# Binding a MobA-like domain by strand pairing

A tryptophan stands in a loop of the target, a MobA-like NTP transferase domain-containing protein from Enterobacterales. Two of the target's strands run close by, with helices alongside. The starting design is a 69-residue minibinder made of three helices and a short C-terminal strand. All structures here are modelled, and each effect on binding is a computed judgement of the predicted interface, with nothing measured.

Target sequence: MAAGLSRRYRAASGGQHKLFGRLPSGDTVFEQSLRHAQQSGLSVRVILRPEDTGLQALAAQAGAAFHCVASGGLGESIAAGVAATAGWPGWLVALADMPQLTPETYLQVNAALAHARCARAVYGEQAGHPVGFRAEMLSALCALTGDEGARALLNSSPSARVVVDDPGCVWDIDLPSQLPRPAQ

Starting design: MTKEEYIKNLRRLLRIWRRRARRSRQAREIYELFREALRALLSSDDGDDGGDDAVRLAAYLLHANIIII

Predicted complex (target, then binder):
């Protein structure tokens, strides 16, 4: 959840939400992360806090549906998002603070669900995002709680490790100094 | 999802991925899988085994959608 990932950023930036940090493209971190997900062509649902009206406005401007969750940790946010989309054939879970994740990586992890109940992107030896789940995982996902998201579920279930040529799948924004320089 | 809904989705995905397919081997492989699935759906007769197989191929390519948190 974006709120849980912002604490260090806010302390270092004087209280700014990290998802509003600007990238060389002119987009905020949130906008670029969302745009890359939308560019995959898959449907996208954003999970936000009710108080994050600025992010809600950005999601609406991008034509993305969103669902608000009042409280809880990362696990509760995943559970709420899955419950709101219970009719989907499966879920790819990604973080809004990963603006370098590519549209191709979303589809690579999606394809791995043809052969595995769970899948996740891997760059080199480092596991990253998105993490994917078939519809049969609905009950387990809806039961998630706590701050570790789906980690325990992924550790206890066989999952496909999808090797991707995308360092963006393991890179997130946590401090203002991490904002990337313009590509040249 | 009905056959018609799969056709509509695959046509949309082909439009999205066509430009990227010119610039990346990975994107080209994605594009060609969608194209193959669409071709199979469009050439299948309703109610035969070929039509069911085409629907299964399309379903394999559209396993999940995205939640951003």
């Amino acid at each position: 959840m974006a709120a849980g990932l912002s604490r260090r950023y806010r302390a270092a930036s004087g209280g700014q939400h990290k998802l509003f940090g600007r990238l060389p493209s002119g987009d905020t971190v949130f906008e670029q992360s969302l745009r890359h997900a939308q560019q995959s062509g898959l449907s996208v649902r954003v999970i936000l806090r009710p108080e994050d009206t600025g992010l809600q406005a950005l999601a609406a401007q991008a034509g993305a549906a969103f669902h608000c969750v009042a409280s809880g940790g990362l696990g509760e946010s995943i559970a709420a998002g899955v419950a709101a989309t219970a009719g989907w054939p499966g879920w790819l879970v990604a973080l809004a603070d990963m603006p370098q994740l590519t549209p191709e990586t979303y589809l690579q992890v999606n394809a791995a669900l043809a052969h595995a109940r769970c899948a996740r992107a891997v760059y080199g030896e480092q596991a990253g995002h998105p993490v994917g789940f078939r519809a049969e995982m609905l009950s387990a996902l809806c039961a998630l709680t706590g701050d570790e998201g789906a980690r325990a579920l992924l550790n206890s279930s066989p999952s496909a490790r999808v090797v991707v040529d995308d360092p963006g799948c393991v890179w997130d924004i946590d401090l203002p100094s991490q904002l990337p320089r313009p590509a040249q | 999802m009905t056959k018609e809904e799969y056709i509509k989705n695959l046509r949309r995905l082909l439009r999205i991925w066509r430009r990227r397919a010119r610039r990346s081997r990975q994107a080209r492989e994605i594009y060609e899988l969608f194209r193959e699935a669409l071709r199979a759906l469009l050439s299948s007769d309703d109610g035969d085994d070929g039509g069911d197989d085409a629907v299964r191929l399309a379903a394999y390519l559209l396993h999940a959608n995205i939640i951003i948190i």

The binder's strand, I66 to I69, forms backbone hydrogen bonds with target S43, R45 and I47 on one side and L92, A94 and A96 on the other. Just before it, binder N65 rests against the loop tryptophan, target W88. On the binder's helices, W17, I30 and F34 cover target L107. Each candidate is compared with the working design, the best one so far. Substitutions always refer to the binder.

## The strand and its approach

The first candidate carries I66V and is a poorer predicted binder than the start. Valine preserves the strand's backbone bonds and still meets target L42, V44, L92 and Y106, but it no longer reaches target A37. Being one carbon shorter, it probably fills this hydrophobic pocket less completely in the present setting. The starting design stays.

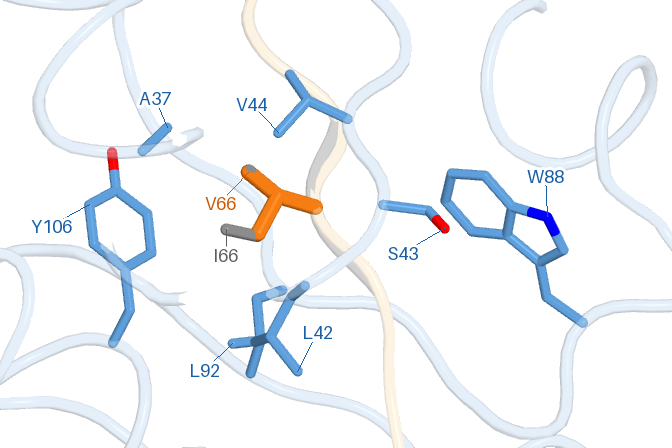
I66V among target A37, L42, V44, L92 and Y106, with the old side chain gray, the new one orange and target residues blue. Throughout, dashed lines are the polar contacts of just the one model drawn; the text goes by what most predictions agree on, which may be fewer bonds.

A27H/F34M/H63Y is inferior by the score and is set aside. In the binder's second helix, histidine loses alanine's marginal touch on target E104, and methionine loses the phenylalanine's contact with target L107. In the third helix, Y63 keeps the backbone bonds but stops packing against target N110. Thinner coverage of the target's helix may explain the decline, though no single substitution can be blamed.

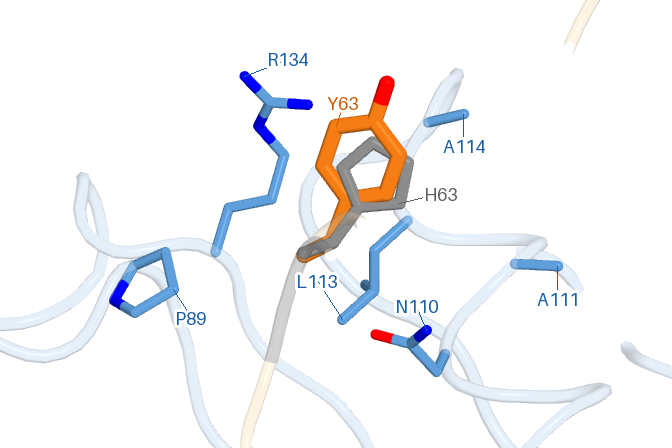
H63Y beside target N110, L113 and A114.

With A64S, in the loop leading into the strand, predicted affinity is higher. Alanine lay against target G90, W91 and L92 and bonded to target N110 through its backbone. Serine gives up that packing and bonds to N110 through its hydroxyl. Farther away, binder Q26 gains hydrogen bonds to target T102 and T105, while the first helix loses contacts with target S40 and G41. The benefit may therefore come from a resettling of the binder as well as from the hydroxyl itself. This becomes the working design.

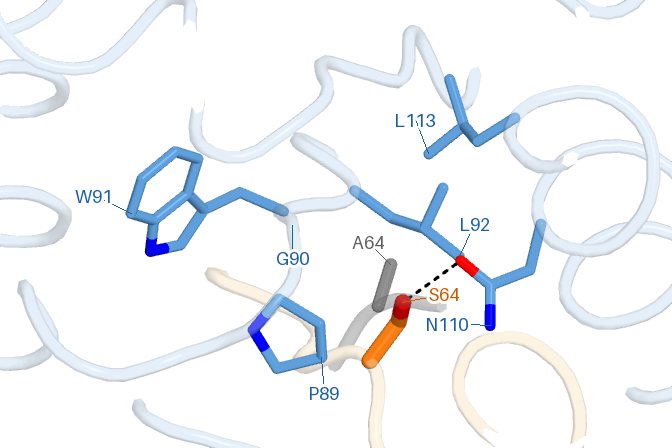
A64S near target G90, W91, L92 and N110.

## The loop and the helices around it

R20E/A59L/S64L is expected to be a much weaker binder and is dropped. The model cannot place it reliably, so only the old contacts offer clues. Binder R20 and A59 merely grazed target Q39 and P89, respectively, whereas S64 bonded to target N110. Leucine has no hydroxyl and needs more room, making position 64 a plausible source of trouble.

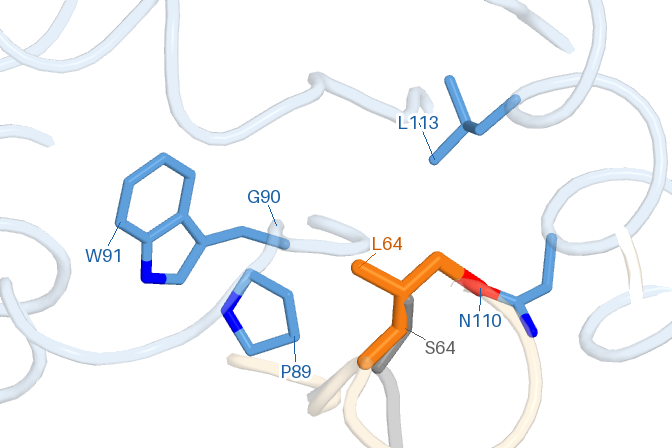
S64L with target P89, G90, W91 and N110.

For L57M/S64I/I66T, predicted affinity is far lower, and the candidate is discarded. No dependable complex emerges. The substitutions alter the third-helix leucine lying on target A114, replace the loop serine with a branched hydrocarbon, and introduce a hydroxyl at a strand position that faced a hydrophobic pocket. Either of the latter two could be costly.

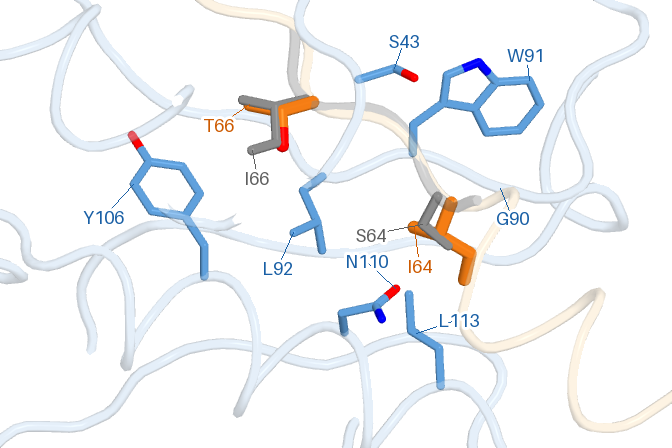
S64I and I66T near target L92, Y106 and N110.

I30L/A54V/N65K is a far poorer predicted binder, so the A64S design remains. Its position on the target is uncertain. Binder I30 had covered target E104, L107 and Q108, and N65 had leaned on target W88, while A54 made no lasting contact. Reshaping the helix contact or putting a long, charged lysine at the strand's entrance might disturb the fit.

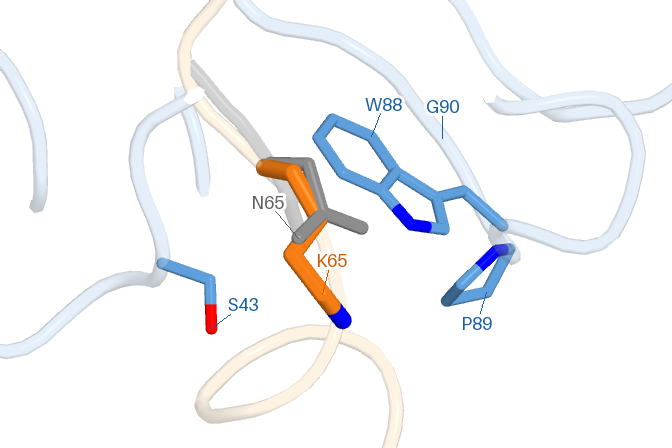
N65K beside target S43, W88, P89 and G90.

## The strand pocket and the first helix

W17F/R20G/I66Y is greatly inferior by the score and is not kept. It yields no trustworthy arrangement, but suggests several hazards. Phenylalanine offers less surface than the tryptophan that covered target E104 and L107, glycine tends to destabilize a helix, and tyrosine may be too large for the pocket lined by target L42, V44 and L92.

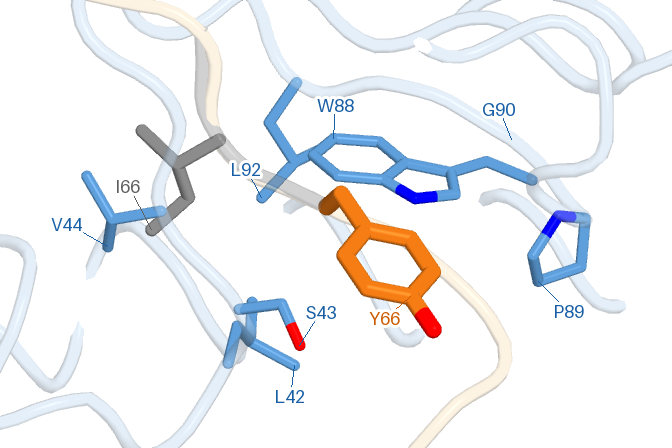
I66Y with target L42, S43, V44 and L92.

A37M/L57R/I66V is expected to be a stronger binder. Binder M37 has no lasting target contact, R57 only brushes target A114, and V66 again falls short of target A37. Elsewhere, binder R25 gains a salt bridge to target D165 and H63 a backbone bond to target N110, although I68 loses some packing. The local contacts do not explain the gain. Valine was unfavorable alone in the starting design, so it is either suited to this new background or outweighed by its companions. All three substitutions enter the working design.

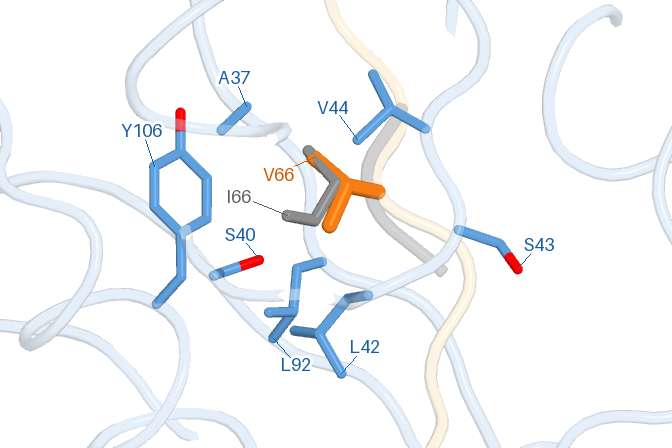
I66V with target A37, L42, V44, L92 and Y106.

W17M alone gives a much poorer predicted binder, and the tryptophan stays. The model finds no convincing way to seat this candidate. The broad, rigid indole had lain across target E104 and L107, and a narrow, flexible methionine probably cannot replace that surface. Because the substitution is isolated, it shows that a residue far along the chain from the strand can matter greatly.

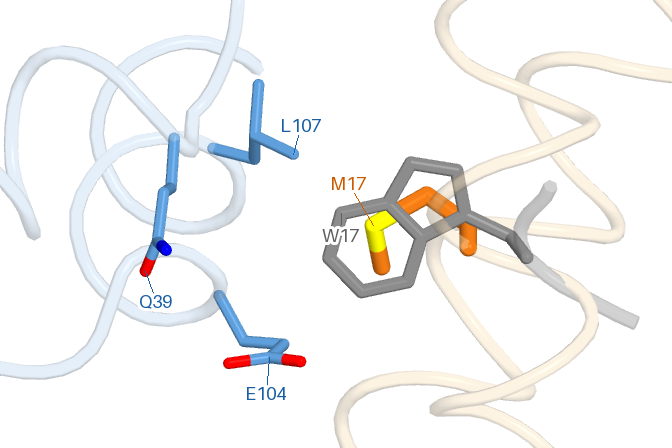
W17M near target Q39, E104 and L107.

## The two ends of the strand

With Q26N/H63Y/I69F, predicted affinity falls steeply, and the working design is unchanged. The bound geometry is unresolved. Binder Q26 had bonded to target T102, T105 and Q108, which the shorter asparagine may not reach. Binder H63 had rested on target W88 and P89. At the strand's tip, I69 had nestled among target I47, L74, I78, V93 and L95, where an aromatic ring might not fit.

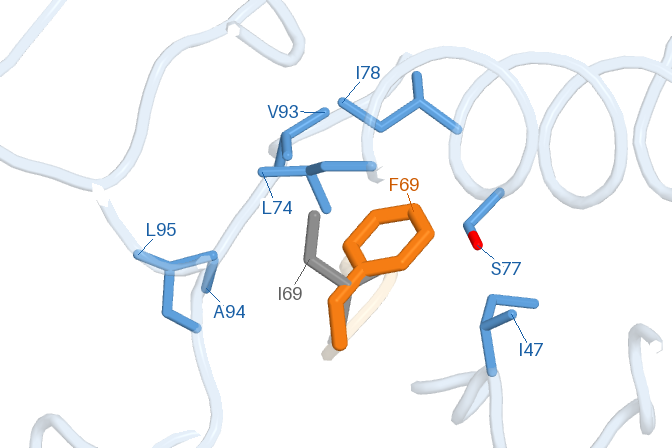
I69F among target I47, L74, I78, V93 and L95.

I30H/H63V/I69F is likewise expected to bind far more weakly and is rejected. Again there is no reliable complex to inspect. The recurrence of F69 adds to the suspicion of crowding at the tip without proving it. Position 63 also changes, and a polar histidine replaces the isoleucine that covered target L107.

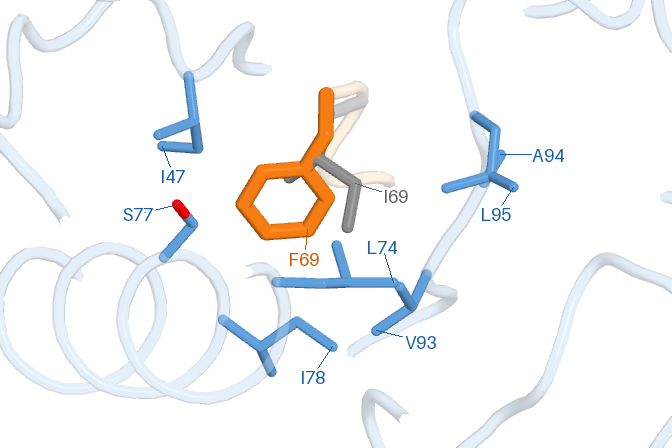
I69F with target I47, S77, I78, A94 and L95.

D48S/H63T/N65P is superior by the score. Binder position 48 has no steady contact before or after, and T63 keeps target W88 while losing P89. Proline lacks an amide hydrogen, and the bonds from position 65 to target G90 disappear. However, P65 retains the backbone bond with target L92 and the packing against T85, W88 and W91, and adds target S43. Its ring may suit these aromatic neighbors and stiffen the strand's entrance. Binder F34 and L61 also gain contact with target L107, so the credit cannot be assigned to proline alone. The whole set is carried forward.

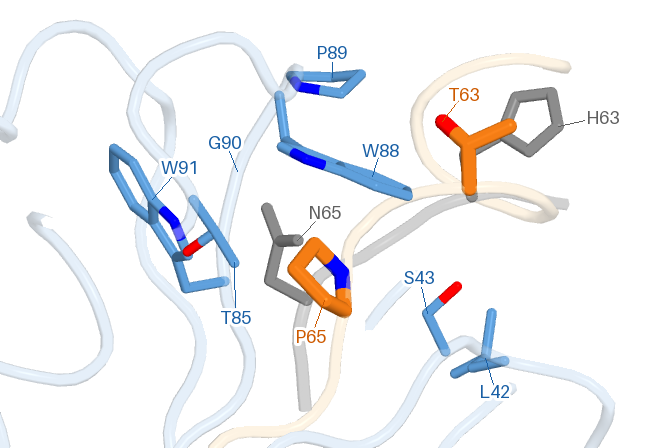
H63T and N65P near target S43, T85, W88 and W91.

## The helical bundle and the strand

R19E leaves predicted affinity essentially unchanged. Neither arginine nor glutamate at this first-helix position makes a steady contact with the target, which probably explains why reversing the charge matters so little. The working design keeps R19.

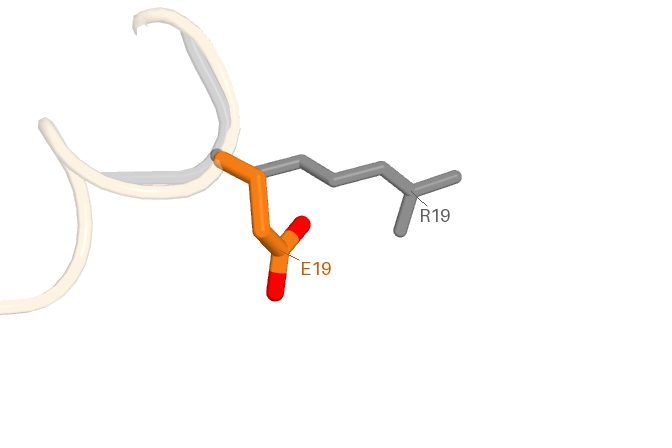
R19E, with no target residue close enough to be drawn.

L10A/W17M/L42E is a much poorer predicted binder and is not adopted. Binder M17 still touches target L107 but loses E104, and binder Q26 loses its bonds to target T102 and T105. New contacts from the binder's N-terminal end to target W88 and P89 suggest a shifted bundle. Binder L10 and L42 made no steady target contact, but replacing them could loosen the binder's own fold. The result agrees with the earlier cost of W17M alone.

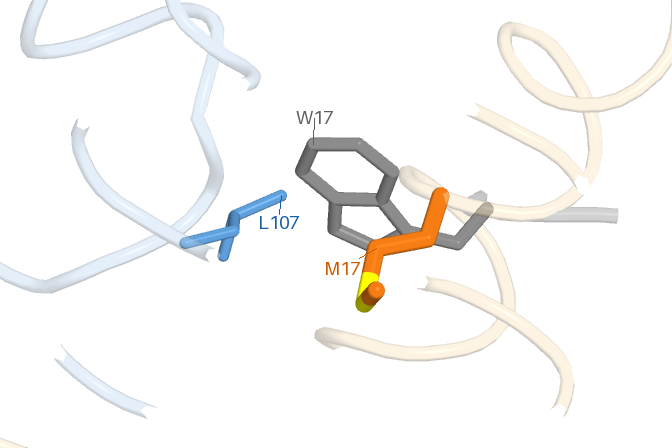
W17M beside target L107.

For N9Q/L61I/T63D, predicted affinity is higher. Binder position 9 stays out of steady contact. In the third helix, I61 keeps target A111, gives up L107 and gains a backbone bond to N110, as binder Y60 loses one. Binder D63 rests on target P89 in place of W88. An unfavorable approach between binder R56 and target R134, both positively charged, also disappears. That relief may contribute, although the substitutions are not separated. This candidate becomes the working design.

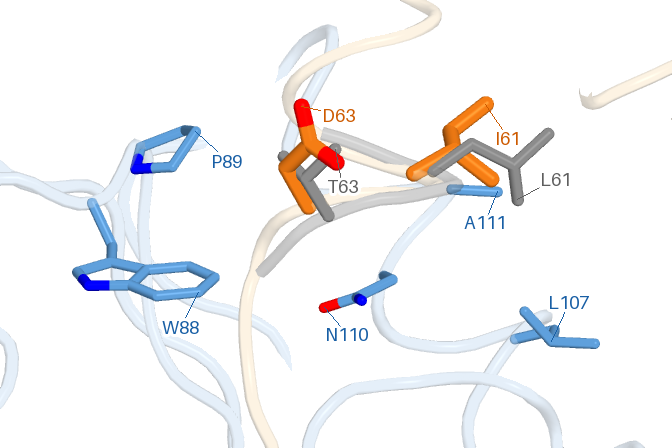
L61I and T63D with target W88, P89, L107, N110 and A111.

I61Y/V66Q/I67Y is far inferior by the score and is passed over. The model cannot settle on a binding mode. Binder I61 had sat against target A111, V66 against L42, L92 and Y106, and I67 against R45, I47, G81 and W91. Bulky tyrosines could crowd their sites, and glutamine would bring an amide into largely nonpolar surroundings.

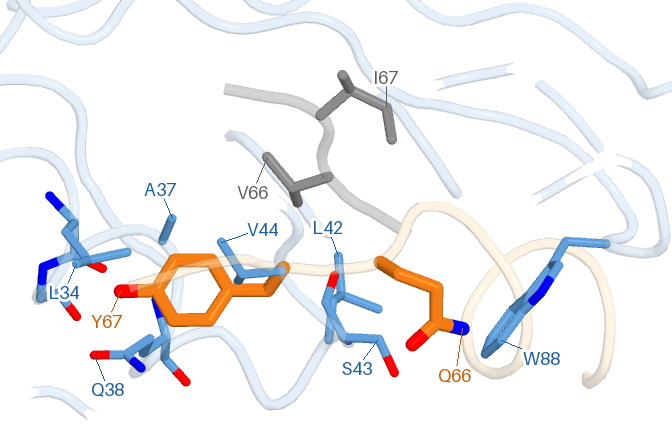
V66Q and I67Y near target L42, S43, V44 and W88.

L33V/D63Q/I69A is expected to be a far weaker binder, leaving the working design in place. Its placement is too uncertain to read contacts from. Binder L33 had only skimmed target A111, and D63 had touched target P89. Binder I69, by contrast, had packed against target I47, S77, I78, V93 and L95. Alanine would leave much of that pocket empty, a likely but unisolated cause.

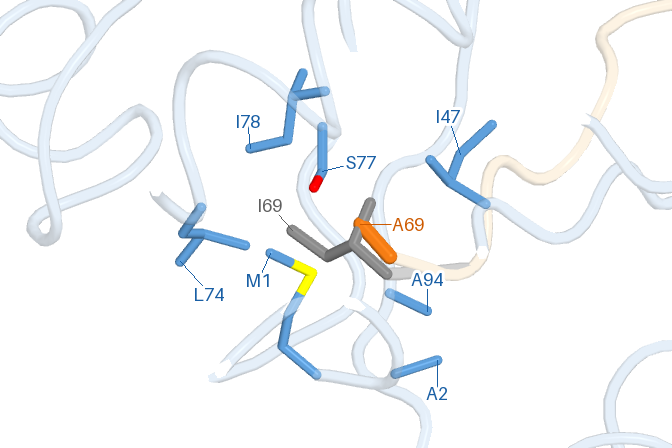
I69A with target I47, L74, S77 and I78.

## The whole interface

The best design is the one reached with N9Q/L61I/T63D. Relative to the start it carries N9Q/A37M/D48S/L57R/L61I/H63D/A64S/N65P/I66V. Its predicted affinity is far higher, and its interface is modelled with confidence.

Final design: MTKEEYIKQLRRLLRIWRRRARRSRQAREIYELFREMLRALLSSDDGSDGGDDAVRRAAYILDSPVIII

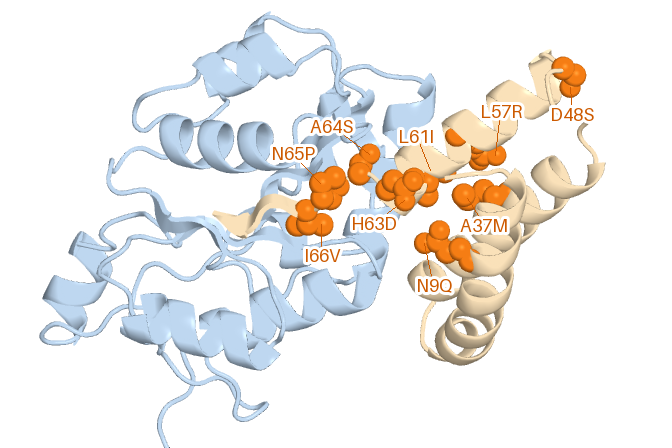
The final complex, with the target pale blue, the binder pale orange and side chains that differ from the start as orange spheres.

The predictions favor a binder whose positions 66 to 69 pair with both target strands and present branched aliphatic side chains. Isoleucine persists at 67, 68 and 69. Position 66 accommodates isoleucine or, in a suitable background, valine. Candidates with aromatic or polar residues in this strand, or alanine at its tip, all have much lower predicted affinity, though each carries other substitutions too.

At the strand's entrance, the predictions favor a small hydrogen-bonding serine at binder position 64, near target G90 and N110. Bulky hydrophobic residues there appear only in poorer predicted binders. Proline at 65, against target W88 and W91, and threonine or aspartate at 63 belong to favorable combinations.

On the helical side, the modelled interface rests on binder W17, I30 and F34 covering target L107, with binder Q26 bonding to target T102, T105 and Q108. The predictions favor keeping that hydrophobic cover and the glutamine's reach, and they argue most directly against trading the broad ring of W17 for methionine.